The target is a DinB-like domain-containing protein from Hymenobacter.

Target sequence: MLPLPDKPLAEPLARLQHLLDLLNRHFPDYDELELSRPLQPGGWSRRQILGHLLDSATNNYRRFVLCQLEPEPFHMTSYQQDGWVACGAYQAPPATELLQLWTLYNRQLARLLDQLTPAALQHRCEFENGYNVTLGWVVEDYVVHMEHHIRQIIG

Starting minibinder: MKLSREEFLELYRIAREVYLANGMNKEVLEEYVKTLKEYGGDDWDEDDIDDLVSEFLDLMNLF

Backbone model:
Amino acid sequence: MLPLPDKPLAEPLARLQHLLDLLNRHFPDYDELELSRPLQPGGWSRRQILGHLLDSATNNYRRFVLCQLEPEPFHMTSYQQDGWVACGAYQAPPATELLQLWTLYNRQLARLLDQLTPAALQHRCEFENGYNVTLGWVVEDYVVHMEHHIRQIIG
Amino acid sequence: MKLSREEFLELYRIAREVYLANGMNKEVLEEYVKTLKEYGGDDWDEDDIDDLVSEFLDLMNLF
Repeated sequence: MLPLPDKPLAEPLARLQHLLDLLNRHFPDYDELELSRPLQPGGWSRRQILGHLLDSATNNYRRFVLCQLEPEPFHMTSYQQDGWVACGAYQAPPATELLQLWTLYNRQLARLLDQLTPAALQHRCEFENGYNVTLGWVVEDYVVHMEHHIRQIIG
Repeated sequence: MKLSREEFLELYRIAREVYLANGMNKEVLEEYVKTLKEYGGDDWDEDDIDDLVSEFLDLMNLF
């Protein structure tokens, strides 16, 4: 059976756009206290979760580019997410600026993803435990991860 | 490694949903991983549970 879609990332890109729209609709409804207080004791605030999503975009943008340029397998390494959030100072800027930056960066990231060829999507990426996935899997998981965190923000 | 690649990836995505839905609580993740013993095909010991929790957390720290 031949594959029907000619756009292998159509579903994750549509979901990405939906998530950008969703957070932009709901995030402005929170006041400063609601944005800045931790959602759980010892945890991140809504601002910090959004900042983490910006860090996620930063780290994954690099991977989407490098996986196309480097020999197989591309070795994926974790990053110190709590440290990144602490260094990012996401409690400081106007919340609207953080939201705009995240939105615009993800629009650029979506353009990058839309240009990935079928060959690029088959490029092997290797986890620290030695298991491999395709770049296509990493793209899908980027969006799934974003969706989980947006649900943390808007409840 | 007690799981096939396919089993690992499938269970990782469920583990992440559980972890994030429960406030990034490591204890909840550990309890979830303990329930996975039937996927292991063998009796898992405490080290196997700890190893899988660490591998799931490592993957969570990629994204």

Every structure and effect described here comes from a computer prediction of the interface, not from a measurement.

What happens with Arg5Lys + Leu59Val + Asn61Ala + Leu62Ala, one swap in the binder's first helix and three in its third? Predicted affinity is about the same, so the starting design remains the baseline. The start cannot be placed reliably on the target, whereas this mutant can. Lys5 meets target Tyr131 and Asn132, Val59 rests on Phe127, and the backbones of Ala61 and Ala62 hydrogen-bond to Tyr79, Gln81 and Arg63. These contacts do not explain why nothing is gained.

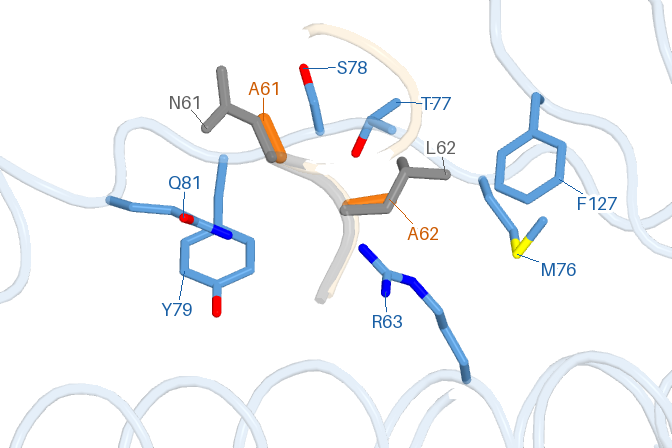
Leu62Ala and Asn61Ala near target Arg63, Tyr79 and Gln81, with old side chains gray, new ones orange and target residues blue. The close-ups each come from a single predicted structure, whose polar contacts are dashed; the description keeps to bonds found in a majority of the models.

How does the binder respond to Glu17Val + Met24Ala + Asn61Gln + Phe63Glu, spread over the first helix, the following loop and the C-terminal end? The modelled interaction gets weaker, and the mutant is dropped. Neither design has a trustworthy placement, so no contact can be blamed.

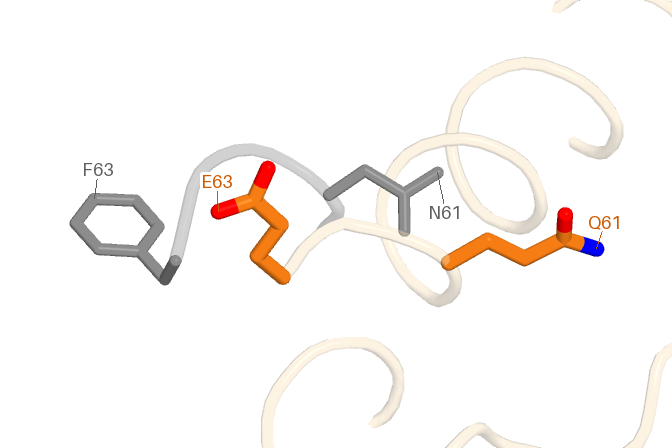
Phe63Glu and Asn61Gln, with the old binder overlaid on the new pose and no target residue close enough to draw.

What about Leu3Tyr + Glu55Thr, in the N-terminal loop and third helix? Predicted affinity hardly moves, and the baseline stays. The binder's position is still uncertain, so little is learned about either site.

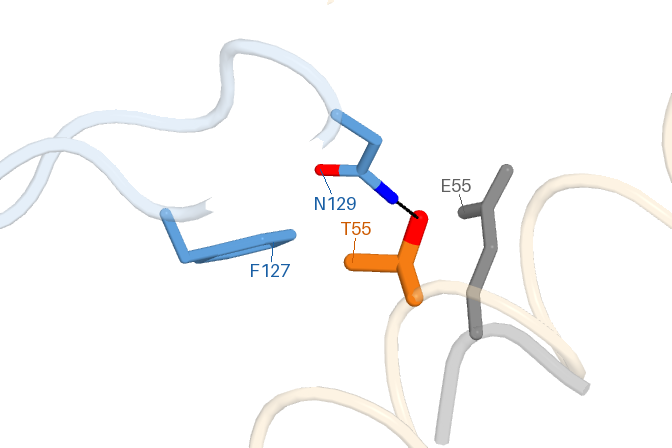
Glu55Thr with target Phe127 and Asn129.

What does Asn61Ala do alone? The modelled interaction gets stronger, making this the new baseline. The binder now takes a defined position, with the backbone of Ala61 hydrogen-bonding to the backbone of target Tyr79 and to Gln81. Since these bonds need no side chain, a small, helix-friendly alanine may help by presenting the main chain well.

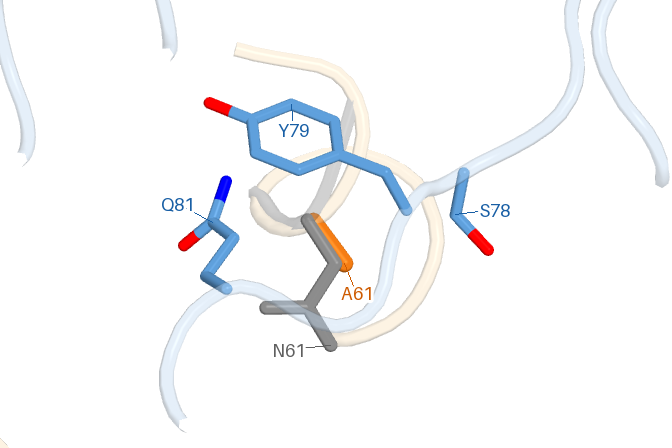
Asn61Ala beside target Ser78, Tyr79 and Gln81.

Does Lys2Arg, in the N-terminal loop, matter? Predicted affinity is higher, and the swap is kept. Neither side chain has a lasting contact with the target, and binder Arg16 even loses its packing against target His145, so the contacts leave this gain unexplained.

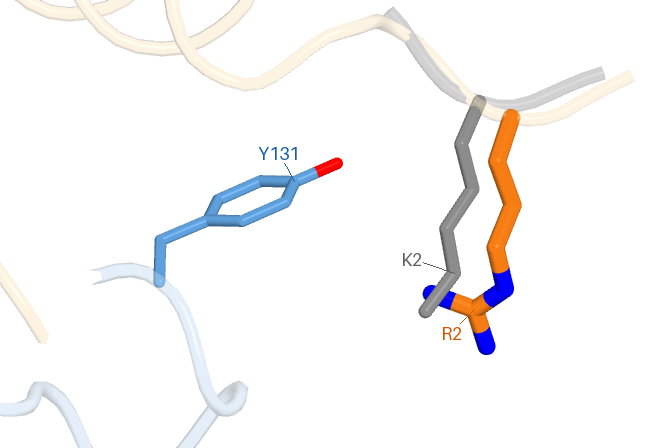
Lys2Arg with target Tyr131.

What comes of Glu55Tyr in the third helix? The modelled interaction gets weaker, so Glu55 stays. The glutamate both touches and hydrogen-bonds to target Asn129, while tyrosine only touches it. Binder Leu20 also loses its backbone bond to target Gln152. A bulky ring seems a poor substitute for a flexible polar partner to asparagine.

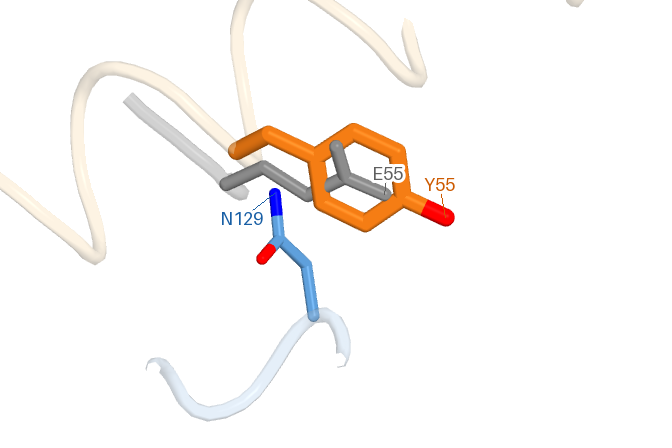
Glu55Tyr next to target Asn129.

Where does Leu3Gly + Leu20Ile + Leu59Ile lead, with one swap in the N-terminal loop and one each in the first and third helices? Predicted affinity is essentially unchanged, and none is adopted. Ile20 extends leucine's contact with target His148 to His149 and Gln152, though without the backbone bond to Gln152. Ile59 still leans on Phe127, but Gly3 lacks leucine's backbone bond to Tyr131. Gains and losses may cancel.

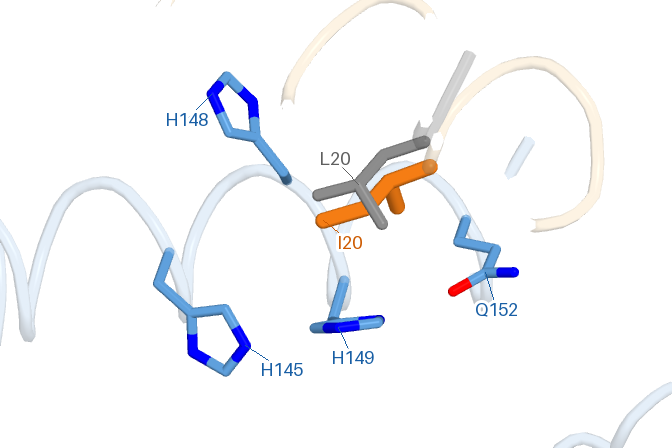
Leu20Ile among target His145, His148, His149 and Gln152.

How does Glu55Gln, which removes the charge but keeps the shape, compare? The modelled interaction holds about level, and the baseline stands. Glutamine preserves the hydrogen bond to target Asn129. Together with the tyrosine result, this suggests that the bond matters more than the charge.

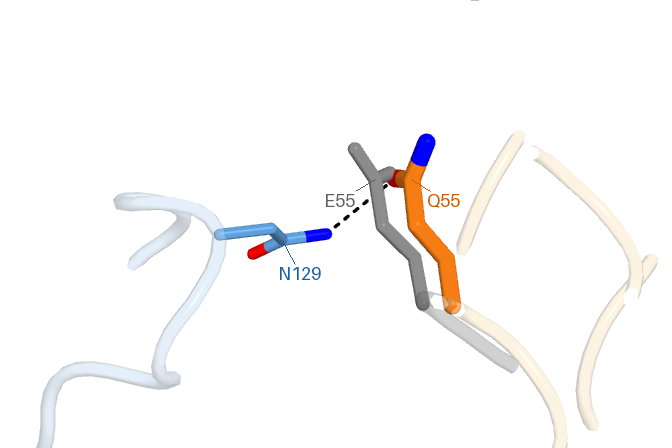
Glu55Gln next to target Asn129.

What is the effect of Arg5Lys + Leu20Ile, at opposite ends of the first helix? Predicted affinity is higher, and both swaps enter the baseline. Lys5, like arginine, lies against target Tyr131 and bonds to the backbone of Asn132. Ile20 again trades a backbone bond for wider packing across His148, His149 and Gln152. Binder Glu17 gains a salt bridge to target Arg151, and Arg16 returns to His145, although some contacts near the N-terminus fade. Isoleucine's branched shape may fit the histidines better, but its share is not isolated.

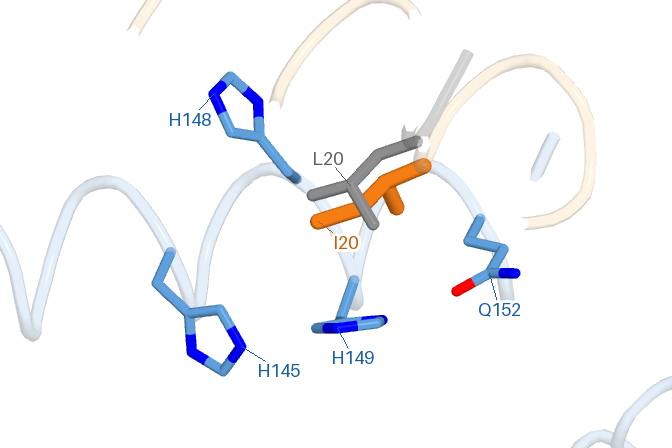
Leu20Ile with target His145, His148, His149 and Gln152.

What follows from Met24Gln + Glu55Gln + Asp58Ser, in the loop after the first helix and in the third helix? The modelled interaction gets stronger, and all three are carried forward. Gln24 keeps methionine's contact with target Trp44 and adds a hydrogen bond to Gln152. Gln55 bonds to Asn129, which Glu55 only grazes in the preceding baseline. Ser58 bonds to target Glu128, an acid that would tend to repel aspartate. Any of these neutral polar groups could contribute.

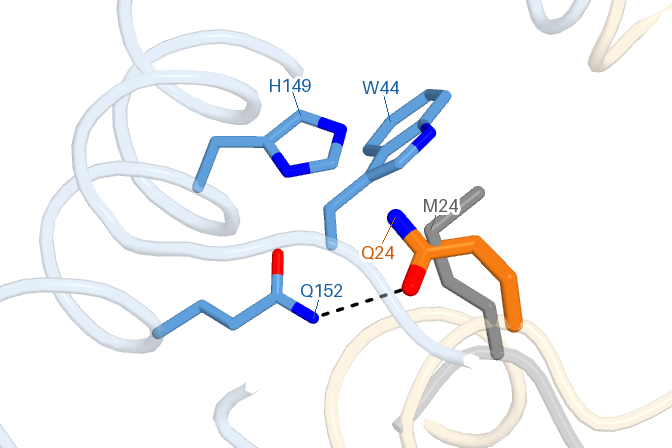
Met24Gln near target Trp44, His149 and Gln152.

How does Tyr12Asn + Ile20Leu, both in the first helix, fare? Predicted affinity is much lower, and the mutant is discarded. It no longer settles into a dependable position. Tyr12 normally rests on target Trp137, and asparagine cannot supply that broad aromatic surface. Earlier baselines dock with Leu20, so the missing ring is the likelier cause.

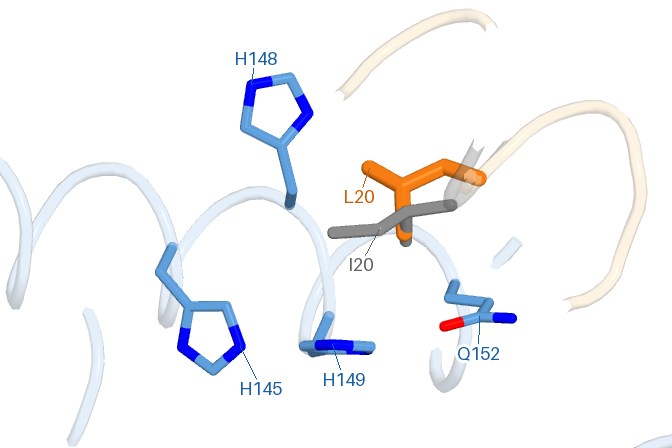
Ile20Leu with target His145, His148, His149 and Gln152.

And Phe8Ile + Arg13Tyr + Asn22Tyr + Gly23Tyr, along the first helix and just past it? The modelled interaction gets far weaker, leaving the baseline in place. Again the placement becomes unreliable. In the baseline, Phe8 lies against target Tyr131, and Arg13 rests on Trp137 while forming a salt bridge with Asp141. Positions 22 and 23 only brush the target. Losing the ring and the charge pair is a plausible cause, though the added bulk could also interfere.

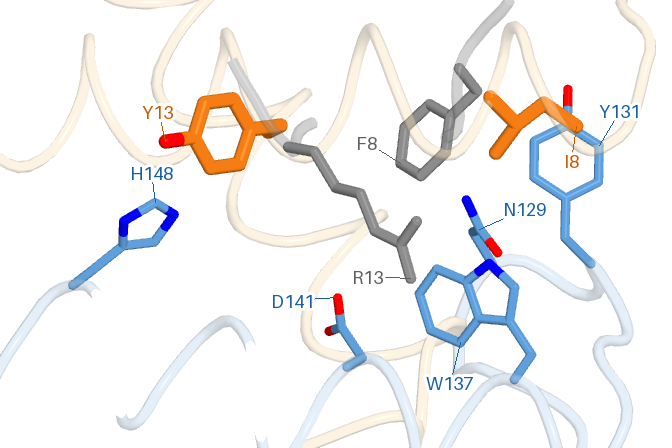
Arg13Tyr and Phe8Ile near target Tyr131, Trp137 and Asp141, with the mutant overlaid on the earlier design's pose.

What if Lys5Arg + Ile20Leu restores two original residues? Predicted affinity is lower, so Lys5 and Ile20 remain. Arginine makes much the same contacts as lysine, but Leu20 no longer packs against target His149 and Gln152. The salt bridge from binder Glu17 to target Arg151 disappears, as does Gln24's contact with Trp44. This points toward position 20. The milder drop also hints that Tyr12Asn drove the earlier collapse.

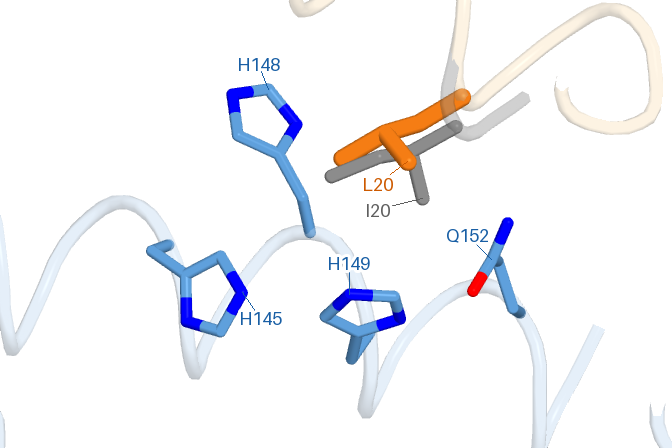
Ile20Leu beside target His145, His148, His149 and Gln152.

What results from Ser4Glu + Arg16Gln, just before and within the first helix? The modelled interaction gets stronger, and this mutant becomes the baseline. Position 4 only skims target Tyr131 either way. Gln16 replaces arginine's salt bridge to Asp141 with a hydrogen bond and lies against His148 as well as His145. Binder Tyr12 gains contact with target Asp141, and Phe63 with Trp137, while Glu17 loses its salt bridge. With Arg13 already pairing with Asp141, a shorter neutral neighbour may fit better, though neither swap is tested alone.

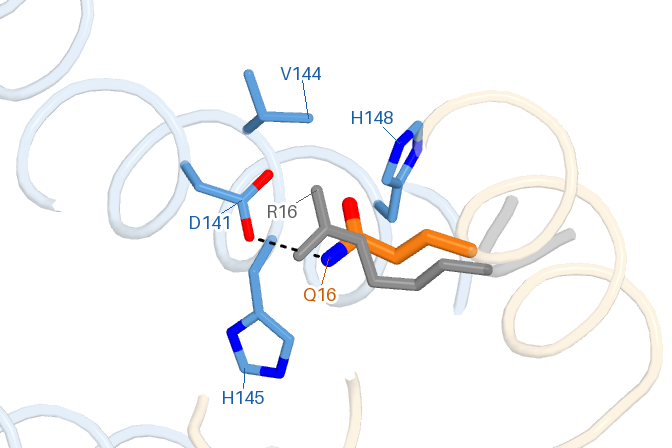
Arg16Gln among target Asp141, Val144, His145 and His148.

What do Glu27Ala + Glu30Lys + Gly40Met + Leu59Val do, three in the second helix and one in the third? Predicted affinity is higher, and all four are retained. The second-helix positions make no persistent target contact before or after. Val59 sits on target Phe127 as leucine does, and binder Leu9 now reaches that ring too, while Ser58 and Ala61 each lose a hydrogen bond. The contacts give no clear explanation; a steadier second helix is one possibility.

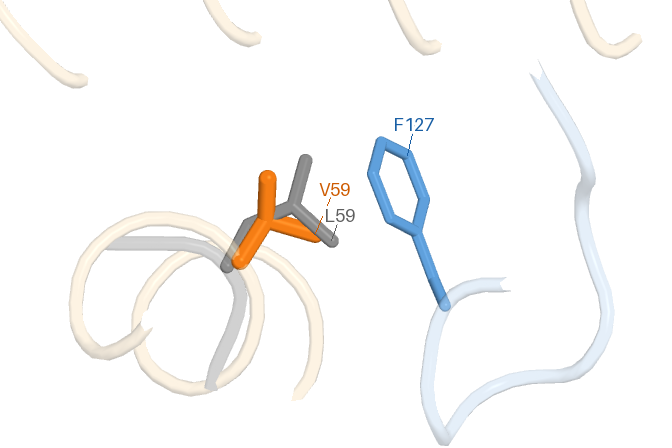
Leu59Val against target Phe127.

What happens when Phe8Tyr + Tyr12Met + Gln16Gly + Ile20Ala reshapes one face of the first helix? The modelled interaction gets weaker, so the baseline is unchanged. The binder shifts: Tyr8 takes over Tyr12's contacts with target Trp137 and Asp141, Met12 moves to Val144, and Ala20 to Arg151 and Gln152. Gly16 offers only a backbone bond to His148. Binder Leu3 and Lys5 let go of target Tyr131, and new contacts with Glu140 apparently do not compensate.

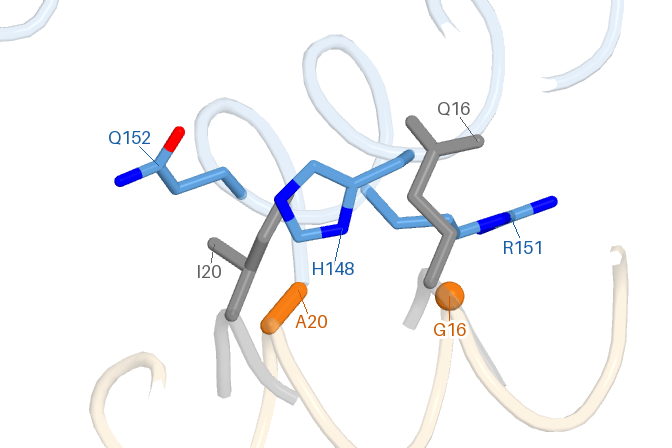
Ile20Ala and Gln16Gly near target His148, Arg151 and Gln152, with the old binder overlaid on the new pose.

How does the first helix take Glu17Leu + Ile20Arg? Predicted affinity is far lower, and neither swap is kept. Leu17 loses glutamate's contact with target His148. Arg20 lies along His145 and His148, giving up His149 and the backbone bond to Gln152, while binder Gln16 loses hold of Asp141 and His145. A long, charged side chain probably disturbs a site suited to a compact nonpolar one, although Leu17 may share the blame.

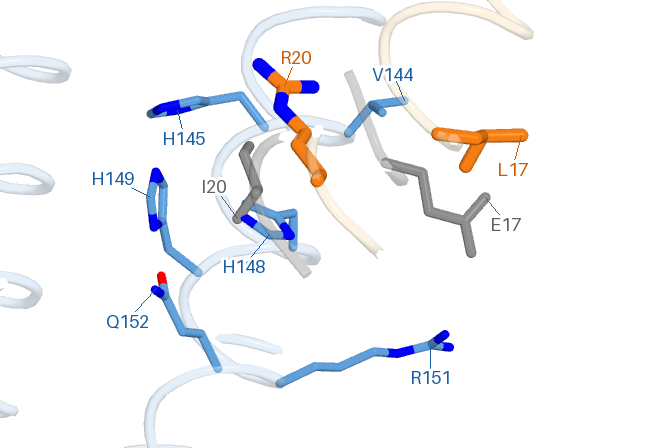
Ile20Arg and Glu17Leu near target His145, His148, His149 and Gln152.

What does Leu9Trp + Asn22Asp + Met60Gln + Ala61Gly bring to the first and third helices? The modelled interaction gets weaker, and the mutant is set aside. Trp9 adds target Tyr131 to leucine's partners Phe127, Val133 and Trp137, but binder Lys5 loses its packing on Tyr131, and Tyr12 its packing on Asp141. Position 22 stays marginal, and positions 60 and 61 keep their backbone bonds, with Gly61 adding one to Gln81. Tryptophan may crowd its neighbours, or glycine may loosen the helix.

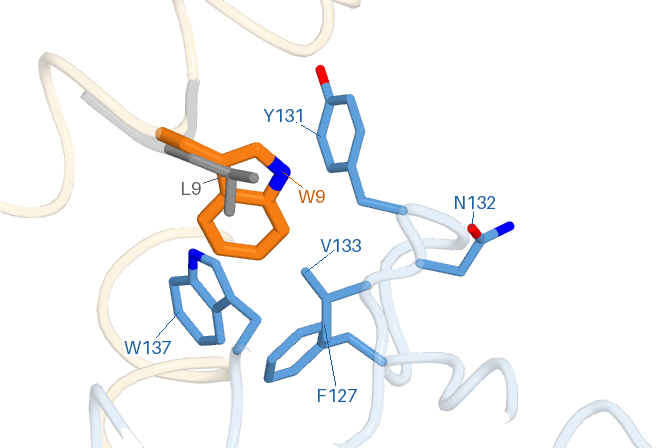
Leu9Trp among target Phe127, Tyr131, Val133 and Trp137.

The best design is the baseline reached with Glu27Ala + Glu30Lys + Gly40Met + Leu59Val, which also carries Lys2Arg, Ser4Glu, Arg5Lys, Arg16Gln, Leu20Ile, Met24Gln, Glu55Gln, Asp58Ser and Asn61Ala. Its interface is confidently modelled, and its predicted affinity is far higher than the start's.

Final sequence: MRLEKEEFLELYRIAQEVYIANGQNKAVLKEYVKTLKEYMGDDWDEDDIDDLVSQFLSVMALF

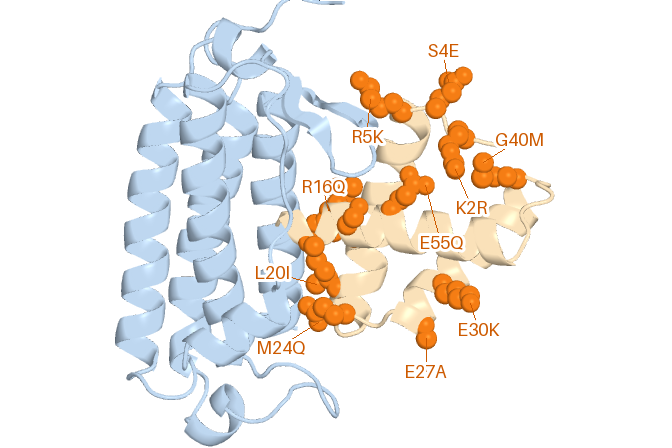
The final complex, with the target pale blue, the binder pale orange and side chains that differ from the start as orange spheres.

So what does this target want? The predictions favor a first helix that lays Lys5, Phe8, Leu9 and Tyr12 across the target's hydrophobic patch of Phe127, Tyr131, Val133 and Trp137. They favor Arg13 and a neutral Gln16 facing target Asp141, then Glu17 and a compact, branched Ile20 against target His148, with Ile20 also reaching His149. Binder positions 24 and 55 suit polar side chains that can bond to target Gln152 and Asn129.

At the binder's C-terminus, the favored arrangement has Val59 on target Phe127 and a small Ala61 whose backbone meets Tyr79. Binder Leu62 nestles among target Met76, Thr77, Ser78 and Phe127, while the ring of Phe63 sits against Trp137, Val138, Tyr142 and His145.

The predictions disfavor tyrosine at binder position 55. With less certainty, because the swaps come in groups, they also disfavor removing the rings at 8 and 12 or the charge at 13, enlarging Leu9 to tryptophan, and shrinking or charging position 20.